Mutating a minibinder against a DMP19 domain protein

The target is the DNA mimic protein DMP19 C-terminal domain-containing protein from Flavobacteriia.

Target sequence: MSSTEIALLLNDDAEKITRIGEIIGKKISKKDDFRNLNNCEKTFIYLDVLEHNVTNGGFIQFFFNSSGQFAHEIFHAYMEIKAEKTIEILTEAIHLFPEIPVPKNLRIRQEILMEKDSNIDLWDALDTEFYKCEDDIIKLTLKFVRENLSQFD

Starting binder sequence: MTERERELRRFQALGDNAREIPPRDLGRVELEAARFLRKLPEEEREPLLKALARIVARIPGADVAEDYKDLLSEEQQEQLRRFYEEAVREQ

Structure prediction before any mutation:
């Protein structure tokens, strides 16, 4: 059995996600360097990146830090698992930027965020909607893993 | 006391009480501190860098070196790094 297959035998779904993330994480030698991952592993990691960042500092923290360079890749990852409500939230978050695509350059994103002082309530509202967790992200992520099991170590 | 001095004291208090900041507010507080940092003359920034480090230390997986490399001089980046390491140890 693969390490991922063993992880899927755990009793708690959140523990499955954590363990699978650890397996994939061993292939990441430098922060934000996902070149050693296949597309399915990247999808998993992109979901994990957003979930951790927004939970621990909101969308503002996500876009202010280097993780914001992946805004559109993350959006696509949520589309792949069909997280319909989360896609709506991400669409609104991305559209708070004056131009699309959201800049990959860290300093440009930071300058945009620092210049837009009227948006604080809008970011807070999006964080609030994200925390409601109307999509069952854990269930959708595990379904994606099971459907693509041959792609996971 | 000037408005700038009052604002600096506010962020110092936030840094001193960083454990009491709700997790969902950390991004806003960090952004406000970063905005204020740009208004300070470089020679006045050290107390704010210390407060910022304490706030960011509450954020799991934060990468202060990468995230502030374009906002700070090399000296200030080193100050922030040292304060951040200290703040992490104190948690």
């Amino acid at each position: 059995m693969s390490s991922t297959e063993i992880a899927l035998l755990l009793n708690d779904d959140a523990e499955k996600i954590t363990r699978i993330g650890e397996i994939i994480g061993k292939k990441i030698s430098k922060k934000d360097d996902f070149r050693n991952l296949n597309n399915c592993e990247k999808t998993f990691i992109y979901l994990d990146v957003l979930e951790h960042n927004v939970t621990n500092g909101g969308f503002i923290q996500f876009f202010f830090n280097s993780s914001g360079q992946f805004a559109h890749e993350i959006f696509h990852a949520y589309m792949e698992i069909k997280a319909e409500k989360t896609i709506e939230i991400l669409t609104e978050a991305i559209h708070l930027f004056p131009e699309i695509p959201v800049p990959k350059n860290l300093r440009i994103r930071q300058e945009i965020l620092m210049e837009k002082d009227s948006n604080i309530d809008l970011w807070d509202a999006l964080d609030t909607e994200f925390y409601k967790c109307e999509d069952d992200i854990i269930k959708l992520t595990l379904k994606f893993v099971r459907e693509n099991l041959s792609q996971f170590d | 006391m000037t408005e700038r001095e009052r604002e600096l004291r506010r962020f110092q208090a936030l840094g001193d009480n960083a454990r009491e900041i709700p997790p969902r507010d950390l991004g806003r507080v960090e952004l406000e501190a970063a905005r204020f940092l740009r208004k300070l003359p470089e020679e006045e920034r050290e107390p704010l860098l210390k407060a910022l480090a304490r706030i960011v230390a509450r954020i799991p997986g934060a990468d202060v070196a990468e995230d502030y490399k374009d906002l700070l001089s090399e000296e200030q980046q080193e100050q922030l790094r040292r304060f951040y390491e200290e703040a992490v140890r104190e948690q």

The structures and binding outcomes here are all predictions, with no affinity measurements behind them.

What does D67N+L71F do to the starting binder?

Prediction: Computed binding goes up, and this mutant becomes the parent sequence. In binder helix 4, Asn67 trades aspartate's hydrogen bond to the backbone of target Ser66 for one to target Asn65. Binder Leu71 rested on target Gln110, while Phe71 has no consistent partner in this model. Either mutation could be responsible.

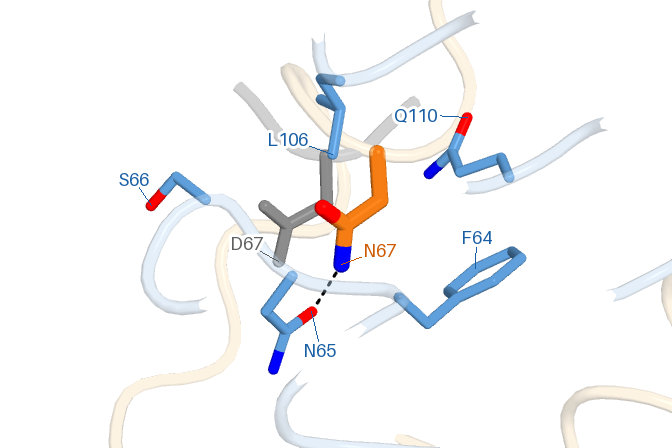
D67N near target Asn65, Ser66 and Gln110, with the old side chain gray, the new one orange and target residues blue. These views use one predicted model apiece and draw its polar contacts as dashes; the text counts only contacts that most of the models share.

How does K39R+D70G+L72M fare?

Prediction: Computed binding rises, so all three mutations carry forward. Binder positions 39 and 72 make no lasting target contact, and position 70 only grazes target Arg107, before and after. Binder Arg35 gains a salt bridge to target Asp117, so the benefit may be indirect.

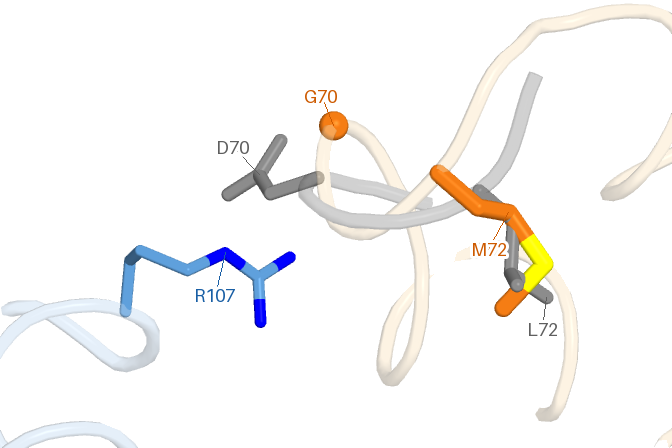
D70G and L72M, with target Arg107.

What follows from R38D+F71V?

Prediction: Computed binding goes down sharply, and the parent sequence stays. In binder helix 2, Asp38 loses arginine's salt bridge to target Glu111. Binder Phe71, which now lies against target Met114, gives way to a valine touching target Arg107. Both the reversed charge and the smaller hydrophobic group plausibly hurt.

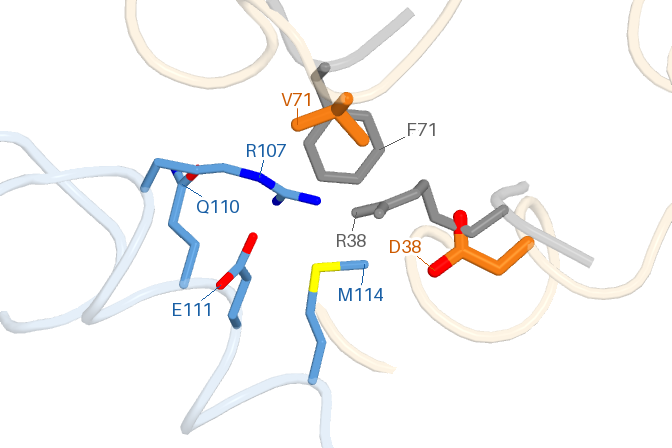
R38D and F71V, with target Arg107, Glu111 and Met114.

What happens with R24K+Y68N?

Prediction: Computed binding falls steeply, and the mutant cannot be placed reliably on the target. In the parent sequence, binder Arg24 lies against target Tyr131 and binder Tyr68 against target Phe64. Losing that aromatic packing is one possible cause.

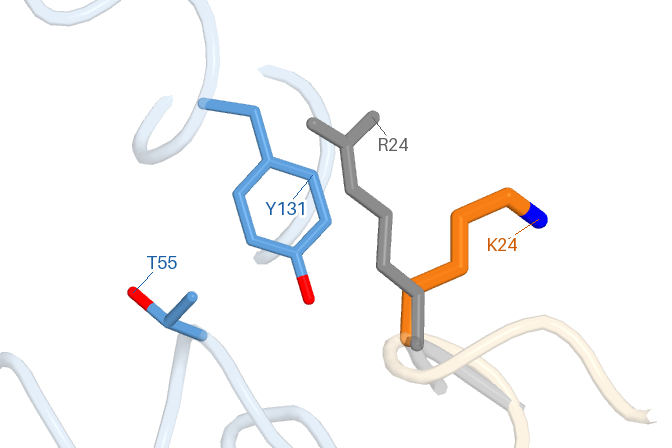
R24K, with target Thr55 and Tyr131.

Which way does R35K+R38H move things?

Prediction: Computed binding goes far down. Binder Lys35 still touches target Met114 but lacks arginine's hydrogen bond to that backbone and its salt bridge to target Asp117. Binder His38 loses the bridge to target Glu111. Arginine's reach and broad charged tip seem to suit this acidic edge.

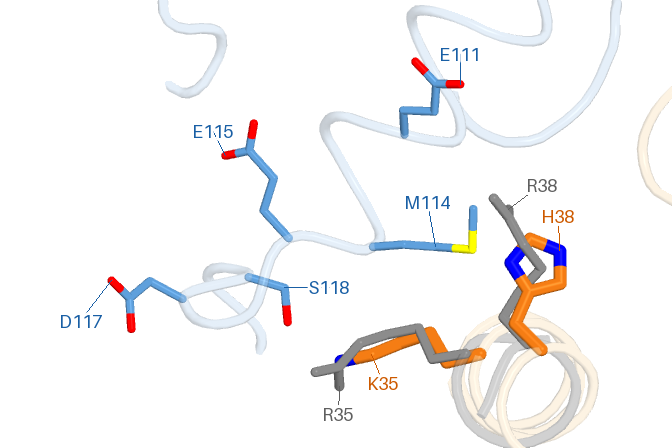
R35K and R38H, with target Glu111, Met114 and Asp117.

What about E30M+P60A?

Prediction: There is a large drop in computed binding. Binder Glu30 rested on target Phe64, which Met30 only brushes, and binder Ala60 loses the loop proline's contact with target Asn56. Looser packing at either site may be the cost.

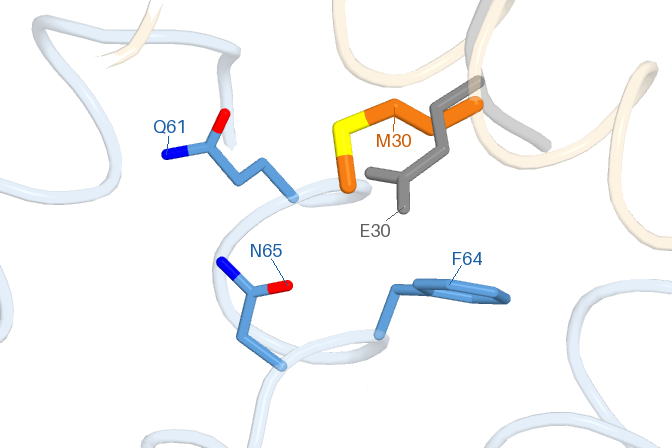
E30M, with target Gln61, Phe64 and Asn65.

How does the binder respond to R28T+L31R?

Prediction: Computed binding plunges, and no trustworthy bound arrangement emerges. Binder Arg28 lay against target Ile120, and binder Leu31 sat among target Ile60, Phe64, Leu113 and Met114. A charge is probably hard to bury in that hydrophobic patch.

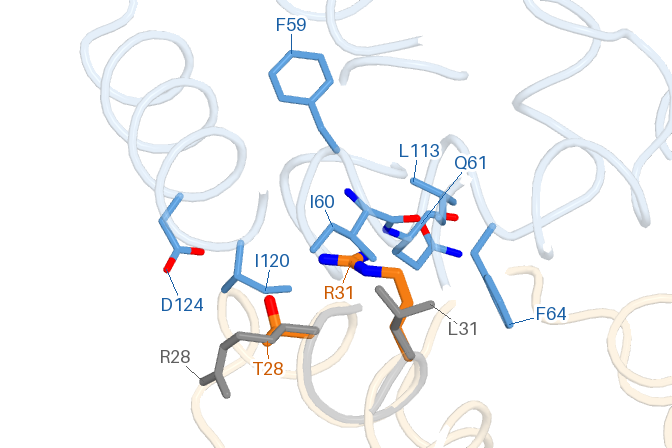
R28T and L31R laid onto the parent's pose, with target Ile60, Phe64, Leu113 and Ile120.

What is the effect of I59R+G61Y?

Prediction: Computed binding goes up strongly, making this the parent sequence. Binder Arg59 only skims target Gln61, where isoleucine packed, and binder Tyr61 finds no steady partner, so local contacts explain little. Elsewhere, binder Asp63 and Glu66 gain salt bridges to target Lys31. These may outweigh some lost packing and the approach of binder Glu66 to the like-charged target Asp32.

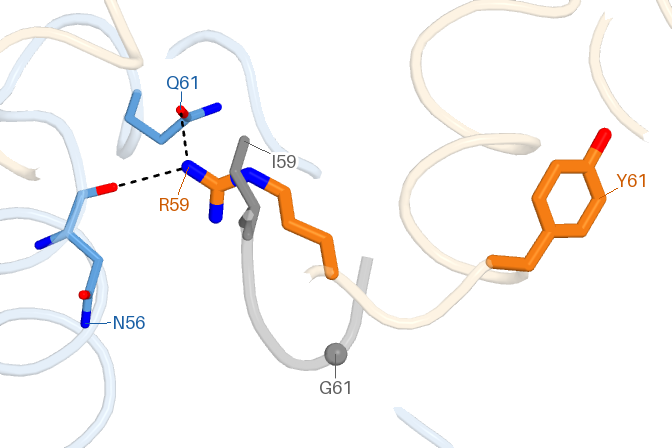
I59R and G61Y, with the old binder laid onto the new pose beside target Asn56 and Gln61.

Where does P23T+R35K+N67F lead?

Prediction: Computed binding drops steeply, with no dependable model of the complex. Each replaced binder residue made hydrogen bonds: Pro23 through its backbone to target Gly57, Arg35 to target Leu113 and Met114, and Asn67 to target Asn65 and Gln110. Their contributions cannot be separated here.

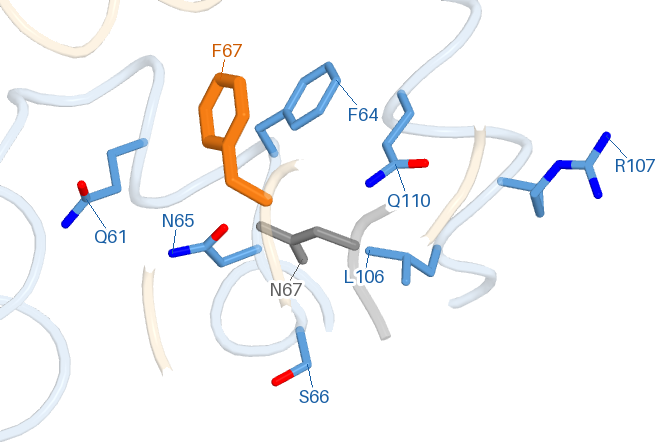
N67F, with target Phe64, Asn65 and Gln110.

How does R28L+G70D compare with the parent sequence?

Prediction: Computed binding goes down. Binder Leu28 keeps the contact with target Ile120 and adds target Ile60, while binder Asp70 settles against target Arg107. Binder Arg35 packs less against target Asp117, but the contacts do not clearly explain the decline.

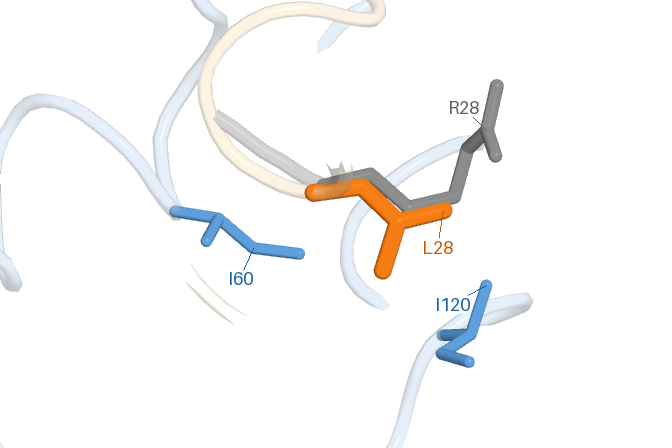
R28L, with target Ile60 and Ile120.

What comes of L31Y+D63N+F71Y?

Prediction: Computed binding is much lower, and the binder's placement becomes uncertain. Binder Leu31 and Phe71 both touched target Phe64 and Met114, where tyrosine's added bulk and hydroxyl may fit poorly. Binder Asn63 also lacks the charge that paired with target Lys31.

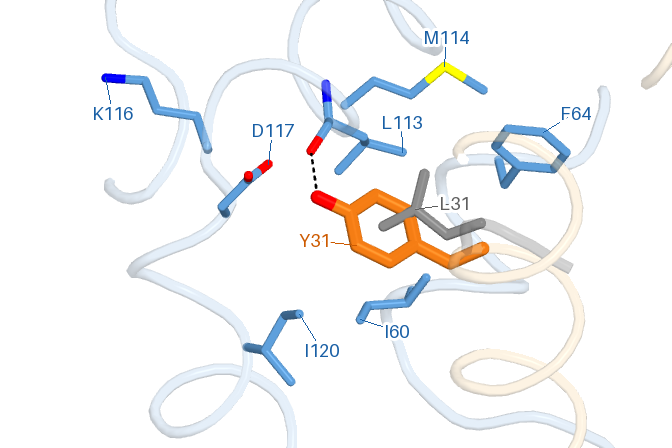
L31Y, with target Ile60, Phe64, Leu113 and Met114.

And R24A+N67L?

Prediction: This mutant sends computed binding far down. Binder Ala24 still touches target Tyr131, but binder Leu67 can only lean on target Asn65, where asparagine made a hydrogen bond. Binder Arg35 also loses its bridge to target Asp117, so missing polar contacts may be the cause.

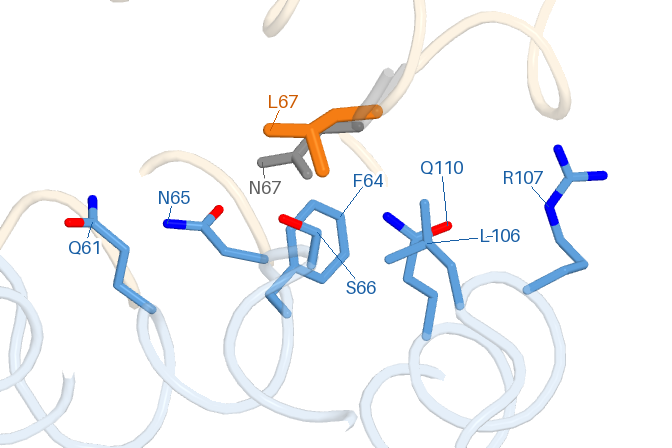
N67L, with target Phe64, Asn65 and Gln110.

What does L26M+V29I do?

Prediction: Computed binding goes up, and both helix 2 mutations join the parent sequence. Binder Met26, like leucine, lightly brushes target Asn56, Gly57 and Gln61, while binder position 29 still has no regular partner. The contacts do not explain the gain.

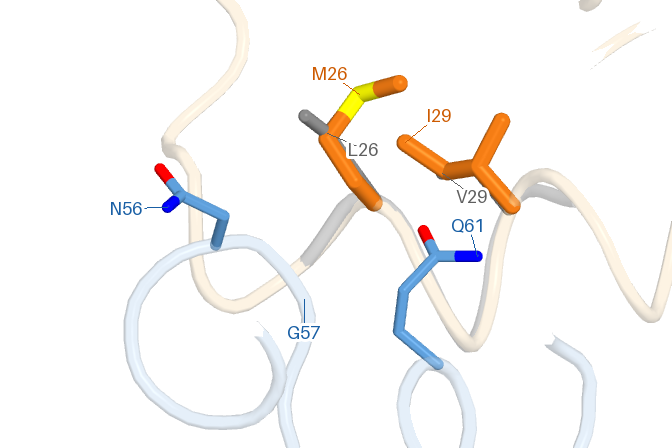
L26M and V29I, with target Asn56, Gly57 and Gln61.

How does A34R+N67H+F71S turn out?

Prediction: Computed binding falls a long way. Binder Arg34 adds contact with target Met114, but binder Ser71 gives up phenylalanine's packing against target Gln110 and Met114. Backbone hydrogen bonds from binder position 67 to target Gln110 and binder Pro23 to target Gly57 also disappear, suggesting a disturbed fit.

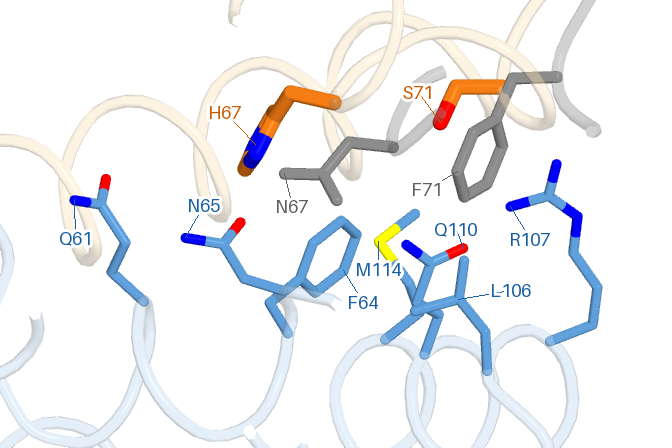
N67H and F71S, with target Asn65, Gln110 and Met114.

What changes with D63Y+F71D?

Prediction: Computed binding goes down heavily. Binder Tyr63 touches target Lys31 without the former salt bridge. Binder Asp71 forms a bridge to target Arg107 but leaves target Gln110 and Met114, and the new pairing apparently cannot repay the losses.

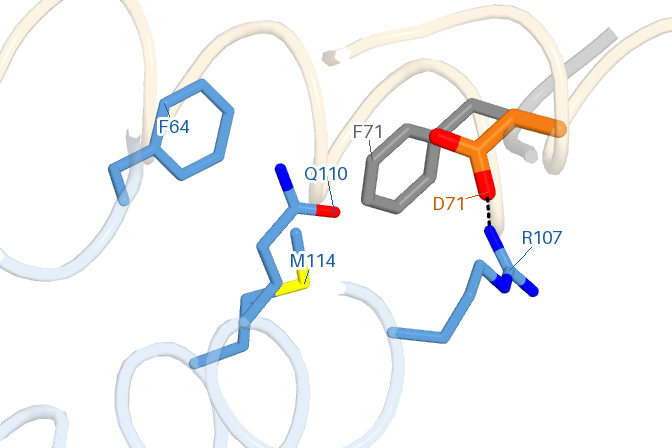
F71D, with target Arg107, Gln110 and Met114.

What results from P23S+R59Y+N67H?

Prediction: A steep fall in computed binding follows. Binder Ser23 loses the backbone hydrogen bond to target Gly57, and binder Tyr59 bonds to target Asn56 and Gln61 instead of Asn65. Binder His67 keeps asparagine's contacts, yet binder Ala34 and Tyr68 come away from target Phe64, which may matter more.

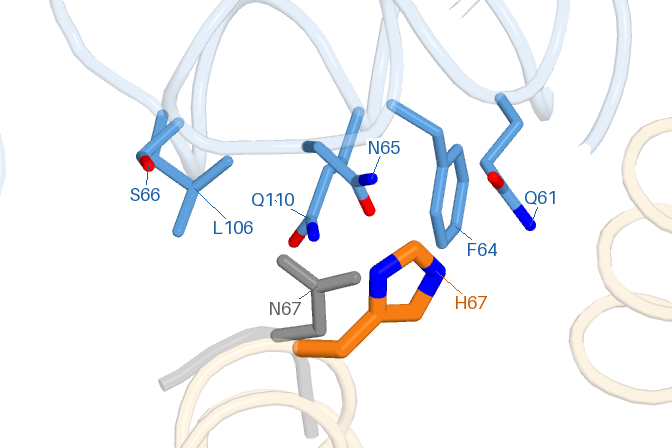
N67H, with target Gln61, Phe64, Asn65 and Gln110.

How about R38H+N67E?

Prediction: Computed binding drops greatly. Binder His38 loses arginine's contacts with target Glu111 and Met114, and target Asn65 loses its hydrogen bonds to binder positions 59 and 67. Either mutation could account for the fall.

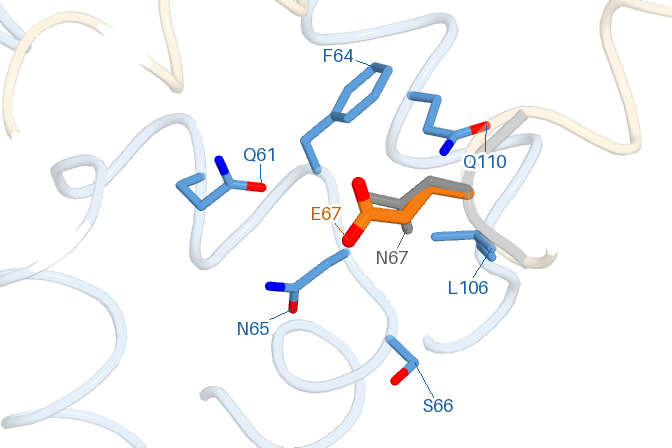
N67E, with target Phe64, Asn65 and Gln110.

The best design overall is the parent sequence carrying L26M+V29I+K39R+I59R+G61Y+D67N+D70G+L71F+L72M. Its computed binding is far above that of the starting binder, and its interface is modelled with confidence.

Final binder sequence: MTERERELRRFQALGDNAREIPPRDMGRIELEAARFLRRLPEEEREPLLKALARIVARRPYADVAENYKGFMSEEQQEQLRRFYEEAVREQ

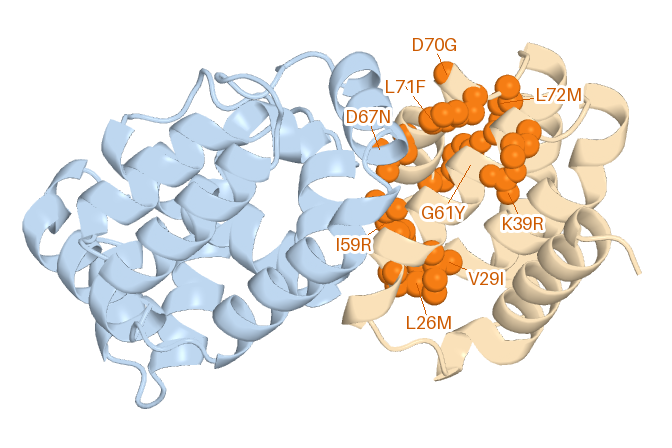
The whole final complex, with the target pale blue, the binder pale orange and side chains that differ from the start as orange spheres.

The predictions favor a binder that covers the hydrophobic patch around target Phe64 and Met114 with Leu31, flanked by a small Ala34 and aromatic Tyr68 and Phe71. Around it they favor complementary charges: binder Arg35 and Arg38 for target Asp117 and Glu111, and binder Asp63 and Glu66 for target Lys31. Binder Asn67 and Arg59 supply hydrogen bonds to target Asn65, while the backbone at binder Pro23 and Gly27 meets target Gly57.

Because every mutant combines mutations, the lesson for any single position is an inference. With that caution, the predictions argue against charge or extra bulk at binder position 31, replacing the arginines at 35 and 38, removing the acid at 63, larger side chains at 67, and small or polar substitutes for the aromatic residues at 68 and 71.